The target is the KEOPS complex subunit Pcc1 from Methanothermobacter, and the binder is a small three-helix protein.

Target sequence: MVLVAVDELKKSPEGWKLRLKLMIPDEIREEAIDKLAAKFRDYSFSAGPRGVDVLVSFRITEPWEDETVHEVVETIVAELSLFIDRMEGSGGL

Starting binder, the first baseline: NNLTFKEIKEIFKKLYKILKRIGPDEEKVYEEIMRQVGIEDEKDKEIVKNLVEFKVALFKKIKKQNQ

Everything below is computed, not measured: a structure prediction model supplies the poses, and its interface score, not a laboratory assay, decides how each candidate fares.

### Asn66 to Phe

Asn66 lies near the end of the binder's helix 3, where it contacts the target's Trp64 and hydrogen-bonds to the target's Asp66. What happens if p.Asn66Phe trades that polar side chain for a large aromatic one?

By the score, the candidate is level with the baseline, which stays as it was. Phe66 still touches Trp64 and Asp66 of the target but loses the hydrogen bond. Aromatic contact with Trp64 may make up for that loss, and binder Tyr16 now hydrogen-bonds to the target's Asp66.

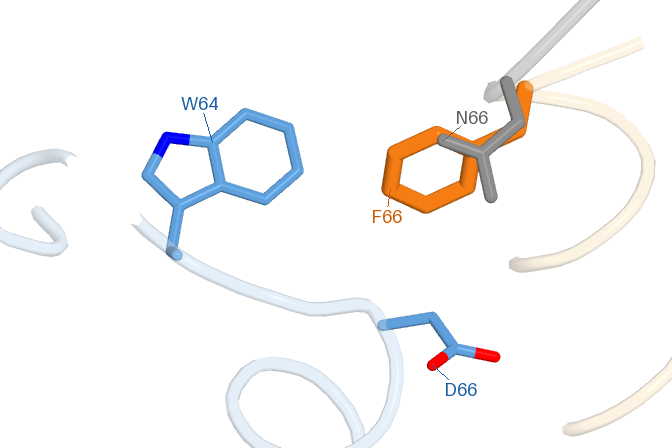
Close-up of p.Asn66Phe with the target's Trp64 and Asp66; the old side chain is gray, the new one orange and the target's residues blue. The close-ups each come from a single predicted structure, whose polar contacts are dashed; only those that persist from model to model count as bonds in the text.

### Lys55 to Arg

Lys55, in helix 3, forms a salt bridge with the target's Glu74 and a hydrogen bond to its His70. Arginine is also positively charged. Can p.Lys55Arg take over the job?

The candidate is far inferior by the score, and the baseline is kept. The model no longer places the binder with confidence, so there are no new contacts to interpret. Since the charge is unchanged, the larger size of arginine may be the difficulty.

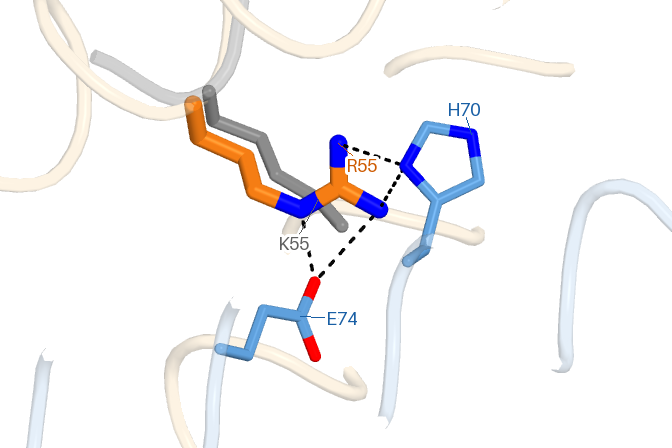
Close-up of p.Lys55Arg with the target's His70 and Glu74.

### Ile62 to Leu

Ile62, in the middle of helix 3's contact face, touches Leu9, Asp66, Val69 and His70 of the target. Leucine has the same number of atoms and is just as greasy, but it branches at a different point. Does p.Ile62Leu matter?

It does: the candidate underperforms the baseline in silico and is set aside. Leu62 reaches the target's Trp16 but gives up His70. With size and polarity so similar, the shape of the side chain is the likeliest cause.

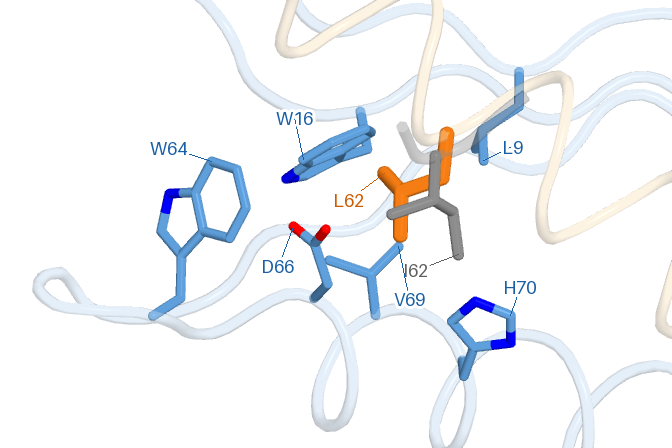
Close-up of p.Ile62Leu with the target's Leu9, Trp16, Trp64, Asp66, Val69 and His70.

### Ile47 to Ala

Ile47 sits near the start of helix 3, against the target's Met1. If p.Ile47Ala cuts it down to a single methyl group, is useful greasy contact lost, or is space gained?

The replacement is predicted to boost binding, and this candidate becomes the baseline. Ala47 still touches Met1. Nearby, binder Asn50 now hydrogen-bonds to the backbone of Met1, Ile8 reaches the target's Leu82, and Asn1 hydrogen-bonds to its Asp85. A smaller side chain may let the neighbors settle closer.

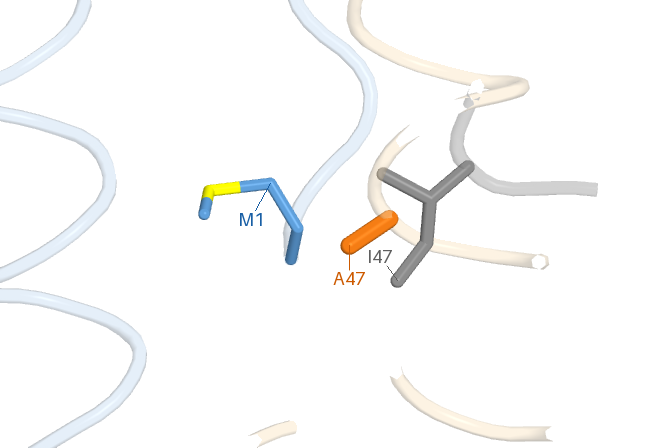
Close-up of p.Ile47Ala with the target's Met1.

### Gln65 to Ala

Gln65, late in helix 3, hydrogen-bonds through its side chain to the backbone of the target's Leu9 and Lys11, and also touches Lys10 and Trp16. How much does the interface depend on it? p.Gln65Ala removes the polar group.

The candidate is inferior by the score, so the baseline stands. Ala65 keeps only Trp16, with both hydrogen bonds gone. Their loss is a plausible reason, though contacts made by binder Asn50 and Glu53 disappear as well.

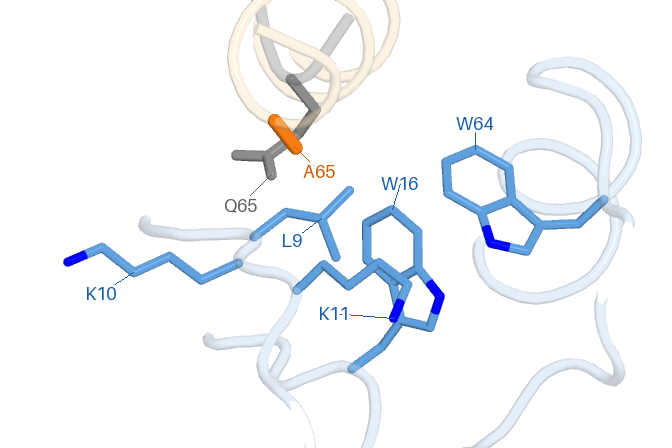
Close-up of p.Gln65Ala with the target's Leu9, Lys10, Lys11, Trp16 and Trp64.

### Asn66 to Ile

Back at Asn66, still touching the target's Trp64 and hydrogen-bonded to its Asp66, what would a greasy side chain without an aromatic ring do? The replacement is p.Asn66Ile.

There is no real change by the score, and the baseline remains. Ile66 touches only Asp66. Around it, contacts are exchanged: binder Tyr16 hydrogen-bonds to Asp66 and Gln65 touches Leu9, while Ile62 lets go of Asp66. This edge position seems to tolerate quite different side chains.

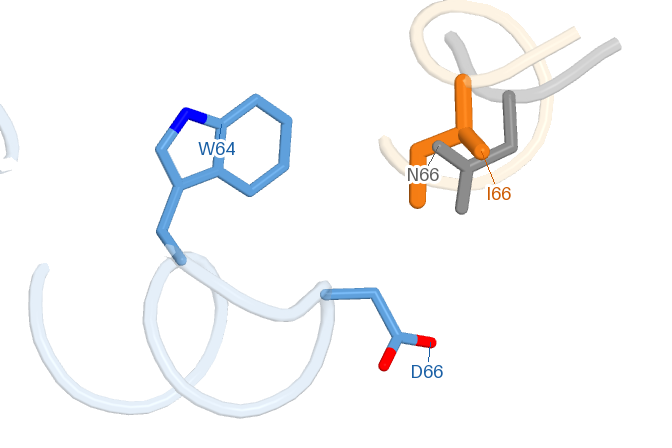
Close-up of p.Asn66Ile with the target's Trp64 and Asp66.

### Phe12 to Arg with Ile62 to Phe

Phe12, in helix 1, lies against the target's Glu74, while Ile62 covers Leu9, Asp66, Val69 and His70. Could p.Phe12Arg + p.Ile62Phe offer Glu74 an opposite charge and fill more space at position 62?

This candidate is far inferior by the score, and the baseline is retained. Arg12 does touch Glu74, and Phe62 gains Trp16 but loses Val69. The whole binder also shifts on the target, and Phe5 drops its contacts with Ala78 and Leu82. The two replacements came together, so the blame cannot be divided between them.

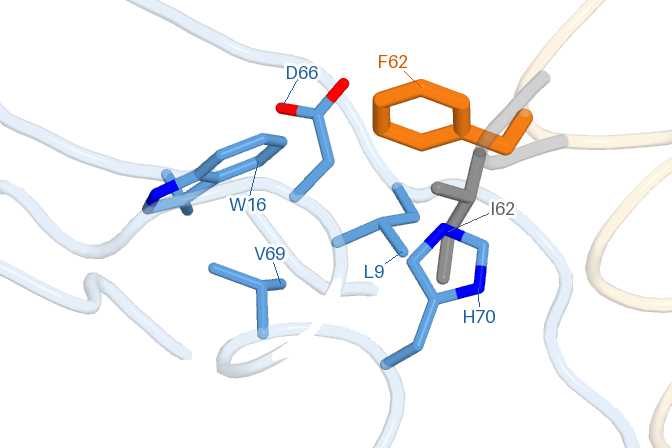
Close-up of p.Ile62Phe with the target's Leu9, Trp16, Asp66, Val69 and His70.

### Asn1 to Ser

Asn1, in the loop at the binder's start, hydrogen-bonds to the target's Asp85 in the current baseline. Is that bond worth keeping, or can p.Asn1Ser, with its shorter polar side chain, do without it?

The candidate outperforms the baseline in silico and replaces it. Yet Ser1 makes only marginal contact with Met1 and Asp85, and the hydrogen bond is gone. The contacts do not explain the gain.

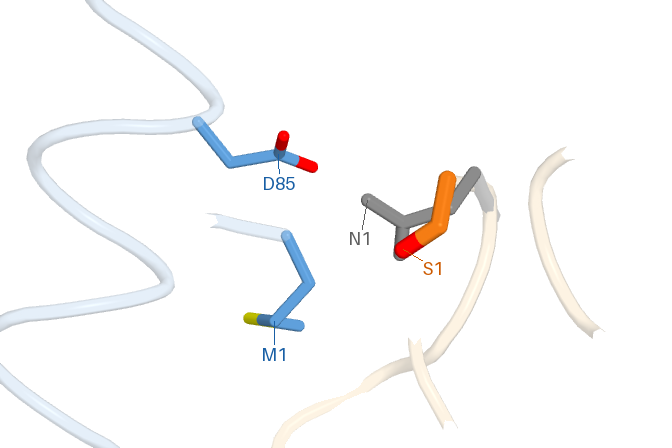
Close-up of p.Asn1Ser with the target's Met1 and Asp85.

### Asn50 to Phe with Ile62 to Ala

Asn50, in helix 3, hydrogen-bonds to the backbone of the target's Met1 and touches Leu3. Ile62 holds its usual place over Leu9, Asp66, Val69 and His70. What if p.Asn50Phe + p.Ile62Ala enlarges one site and shrinks the other?

The pair is predicted to diminish binding greatly, and the baseline is unchanged. The model finds no reliable placement for the binder, so neither new side chain has contacts worth reading. Bulk at 50, lost contact at 62, or both could be responsible.

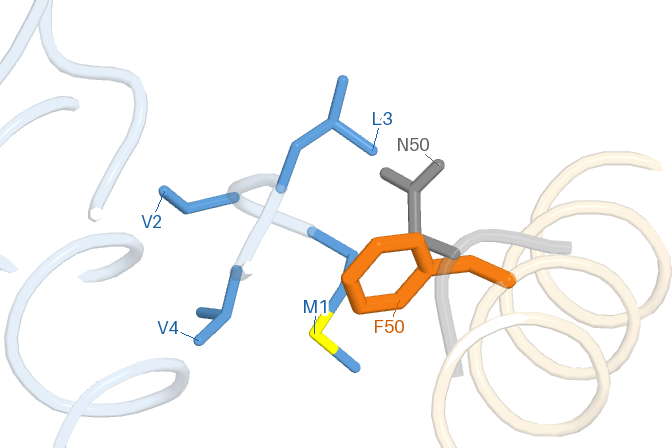
Close-up of p.Asn50Phe with the target's Met1, Val2, Leu3 and Val4.

### Lys61 to Gln

Lys61, in helix 3, touches Val6 and Leu9 of the target and hydrogen-bonds to the backbone of its Asp7. Does the positive charge matter here? p.Lys61Gln keeps a long polar side chain but removes the charge.

The candidate ties with the baseline, which is kept. Gln61 retains only the contact with Val6. Apparently neither the charge nor the hydrogen bond adds much at this position.

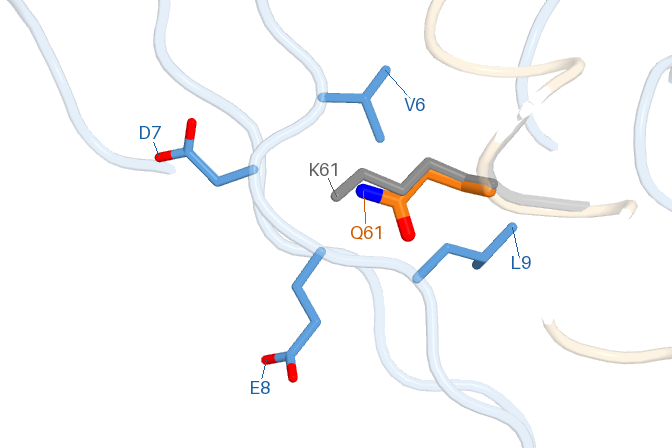
Close-up of p.Lys61Gln with the target's Val6, Asp7, Glu8 and Leu9.

### Phe12 to His

Phe12 still rests against the target's Glu74. Histidine is aromatic too, but smaller, more polar and able to carry a positive charge. Would p.Phe12His suit an acidic neighbor better?

No: the candidate is far inferior by the score, and the baseline holds. His12 touches Glu74 just as Phe12 did, while binder Ala47 loses Met1. Greasy bulk probably counts for more here than a polar group facing the acid.

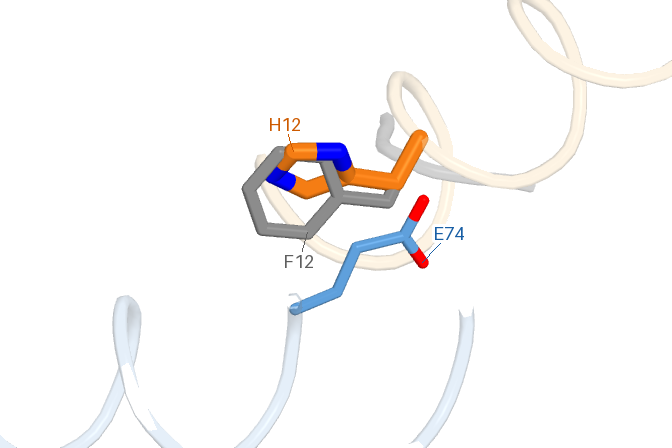
Close-up of p.Phe12His with the target's Glu74.

### Ala57 to Gly with Ile62 to Val

Ala57, in helix 3, has no steady contact with the target; Ile62 touches Leu9, Asp66, Val69 and His70. What does p.Ala57Gly + p.Ile62Val do, trimming one methyl group from each?

Together they are superior by the score, and the candidate becomes the baseline. Val62 keeps Asp66, Val69 and His70 but releases Leu9, Gly57 still touches nothing steadily, and binder Leu58 gains Val6. Valine keeps isoleucine's branched shape in a smaller form, which may suit the site, but the share owed to each replacement is unknown.

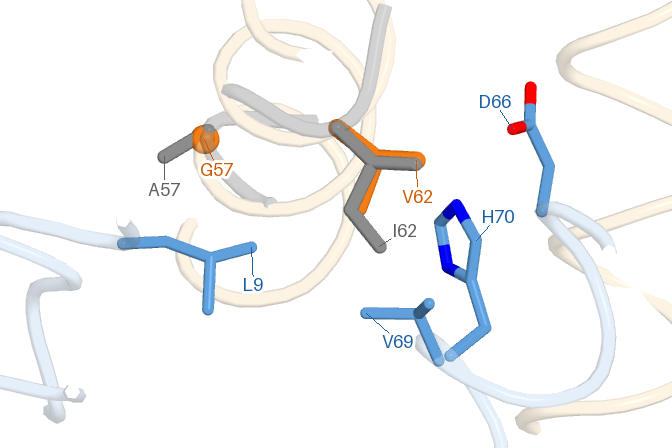
Close-up of p.Ile62Val and p.Ala57Gly with the target's Leu9, Asp66, Val69 and His70.

### Val62 to Tyr

Val62 now sits against the target's Asp66, Val69 and His70. Tyrosine could add both a ring and a hydroxyl group near Asp66. Is p.Val62Tyr a good exchange?

The candidate falls far short of the baseline in silico and is dropped. Tyr62 does hydrogen-bond to Asp66, but it loses Val69, and binder Tyr16 and Phe59 both lose His70. The side chain is probably too bulky for the site, at a cost the new bond does not repay.

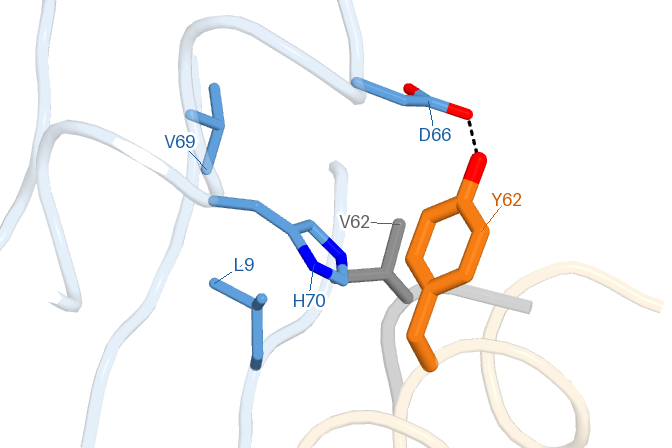
Close-up of p.Val62Tyr with the target's Leu9, Asp66, Val69 and His70.

### Ser1 to Lys

Ser1 makes only slight contact with the target's Met1 and Asp85. Asp85 is acidic, so might p.Ser1Lys, with a long positively charged side chain, find a partner there?

The replacement is predicted to diminish binding, and the baseline stays. Lys1 settles into no steady contact with the target, so the attraction that charge might suggest does not appear in the model. The contacts give no clear reason for the drop.

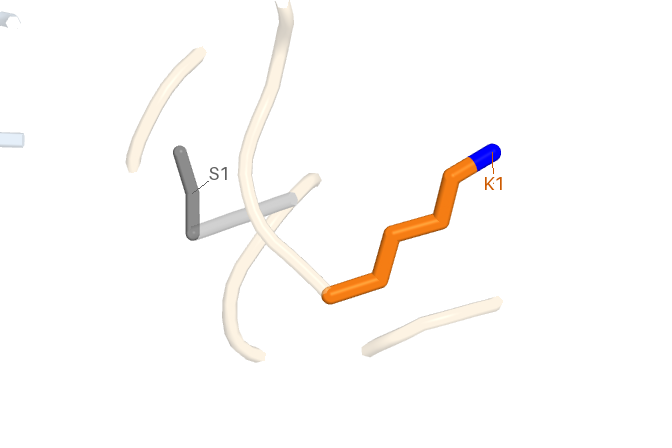
Close-up of p.Ser1Lys, with the old binder laid onto the new pose; no target residue is close enough to be drawn.

### Ser1 to Gly with Phe12 to Val

Ser1 barely meets Met1 and Asp85, while Phe12 lies against Glu74. Can the binder manage with less at both places, as p.Ser1Gly + p.Phe12Val proposes?

It is far inferior by the score, and the baseline continues. Gly1 has no steady contact, and Val12 still touches Glu74. Elsewhere, binder Ile8 loses Leu82, Glu53 loses Leu3, and Asn50 loses its hydrogen bond to the backbone of Met1. The smaller side chain at 12 may matter, but the pair was not separated.

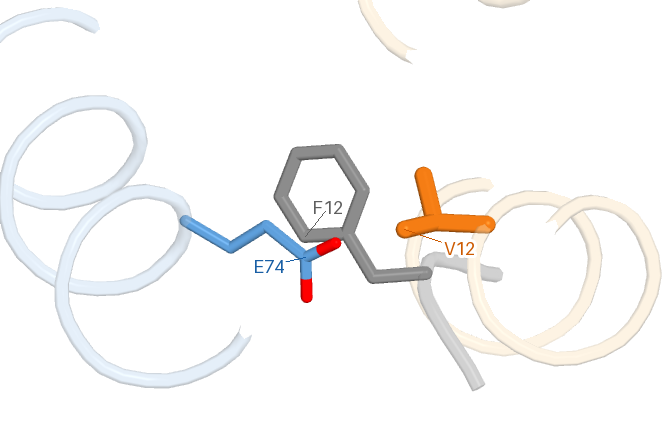
Close-up of p.Phe12Val with the target's Glu74.

### Asn66 to Val

Asn66 keeps its contact with the target's Trp64 and its hydrogen bond to Asp66. Does p.Asn66Val, compact and greasy, change the picture on this newer baseline?

The two are about equal by the score, so the baseline is not replaced. Val66 touches both Trp64 and Asp66 without the hydrogen bond. Greasy contact may be offsetting the lost polar one.

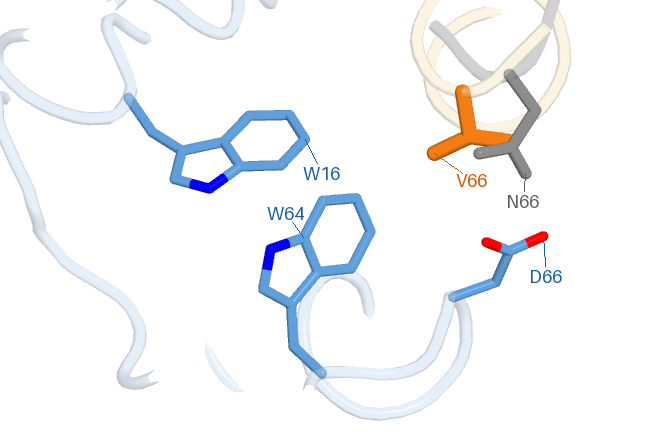
Close-up of p.Asn66Val with the target's Trp16, Trp64 and Asp66.

### Phe12 to Tyr

Tyrosine is phenylalanine plus a hydroxyl group. With Phe12 set against the target's Glu74, is p.Phe12Tyr a harmless addition?

Not according to the model: the candidate underperforms the baseline, which is kept. Tyr12 touches Glu74 as before, so the listed contacts do not show what went wrong. The added polar group is the only chemical difference, and it may be poorly accommodated.

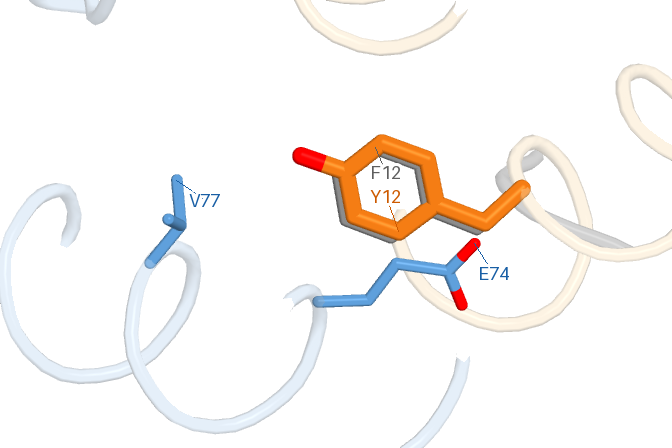
Close-up of p.Phe12Tyr with the target's Glu74 and Val77.

### Ser1 to Asn

Ser1 has only its slight contact with Met1 and Asp85. p.Ser1Asn brings back the starting residue, now beside Ala47, Gly57 and Val62. Does asparagine fare better in this setting?

The candidate is inferior by the score, and the baseline stands. Asn1 recovers its hydrogen bond to the target's Asp85, yet serine is still preferred, as it was before. Again, the contacts alone do not account for the preference.

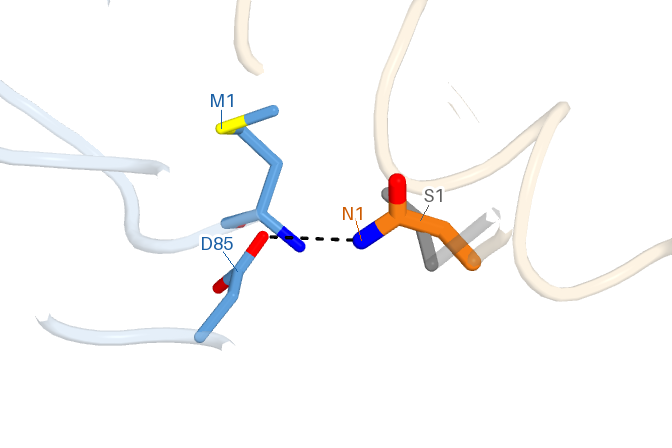
Close-up of p.Ser1Asn with the target's Met1 and Asp85.

### The final design

The last baseline is the overall best. It carries p.Asn1Ser, p.Ile47Ala, p.Ala57Gly and p.Ile62Val, and is far superior to the starting binder by the score.

Final binder: SNLTFKEIKEIFKKLYKILKRIGPDEEKVYEEIMRQVGIEDEKDKEAVKNLVEFKVGLFKKVKKQNQ

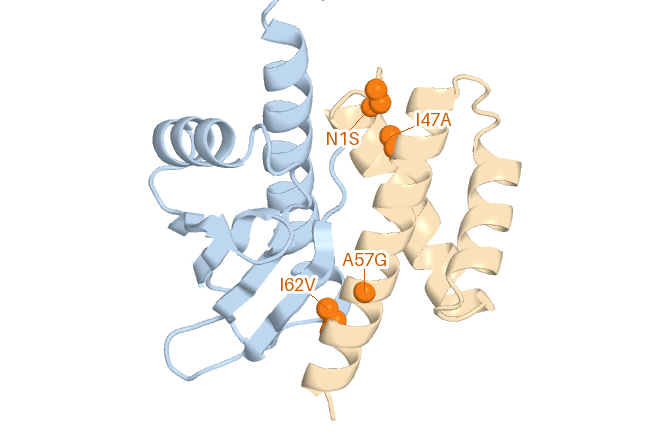
The whole final complex, with the target pale blue, the binder pale orange and the side chains that differ from the start shown as orange spheres.

### What this target wants from a binder

The predictions favor a binder whose third helix carries most of the contact, supported by the first. At 55, keep lysine for the target's Glu74 and His70; arginine does not substitute, despite its charge. At 65, keep glutamine, whose side chain bonds to the backbone of Leu9 and Lys11. At 12, keep phenylalanine: tyrosine and histidine both lose, and the paired trials with arginine and valine give no encouragement.

At 62, a compact, branched, greasy side chain suits the surface around Asp66, Val69 and His70. Valine is favored, though its gain came alongside Gly57; leucine and tyrosine are worse. At 47, small alanine beside Met1 is better than isoleucine. At 1, serine is preferred for reasons the contacts leave open.

Positions 61 and 66 are forgiving in the replacements tried. Above all, avoid assuming that an added charge or hydrogen bond must help: Tyr62 and Asn1 each gain a bond to the target and still score worse.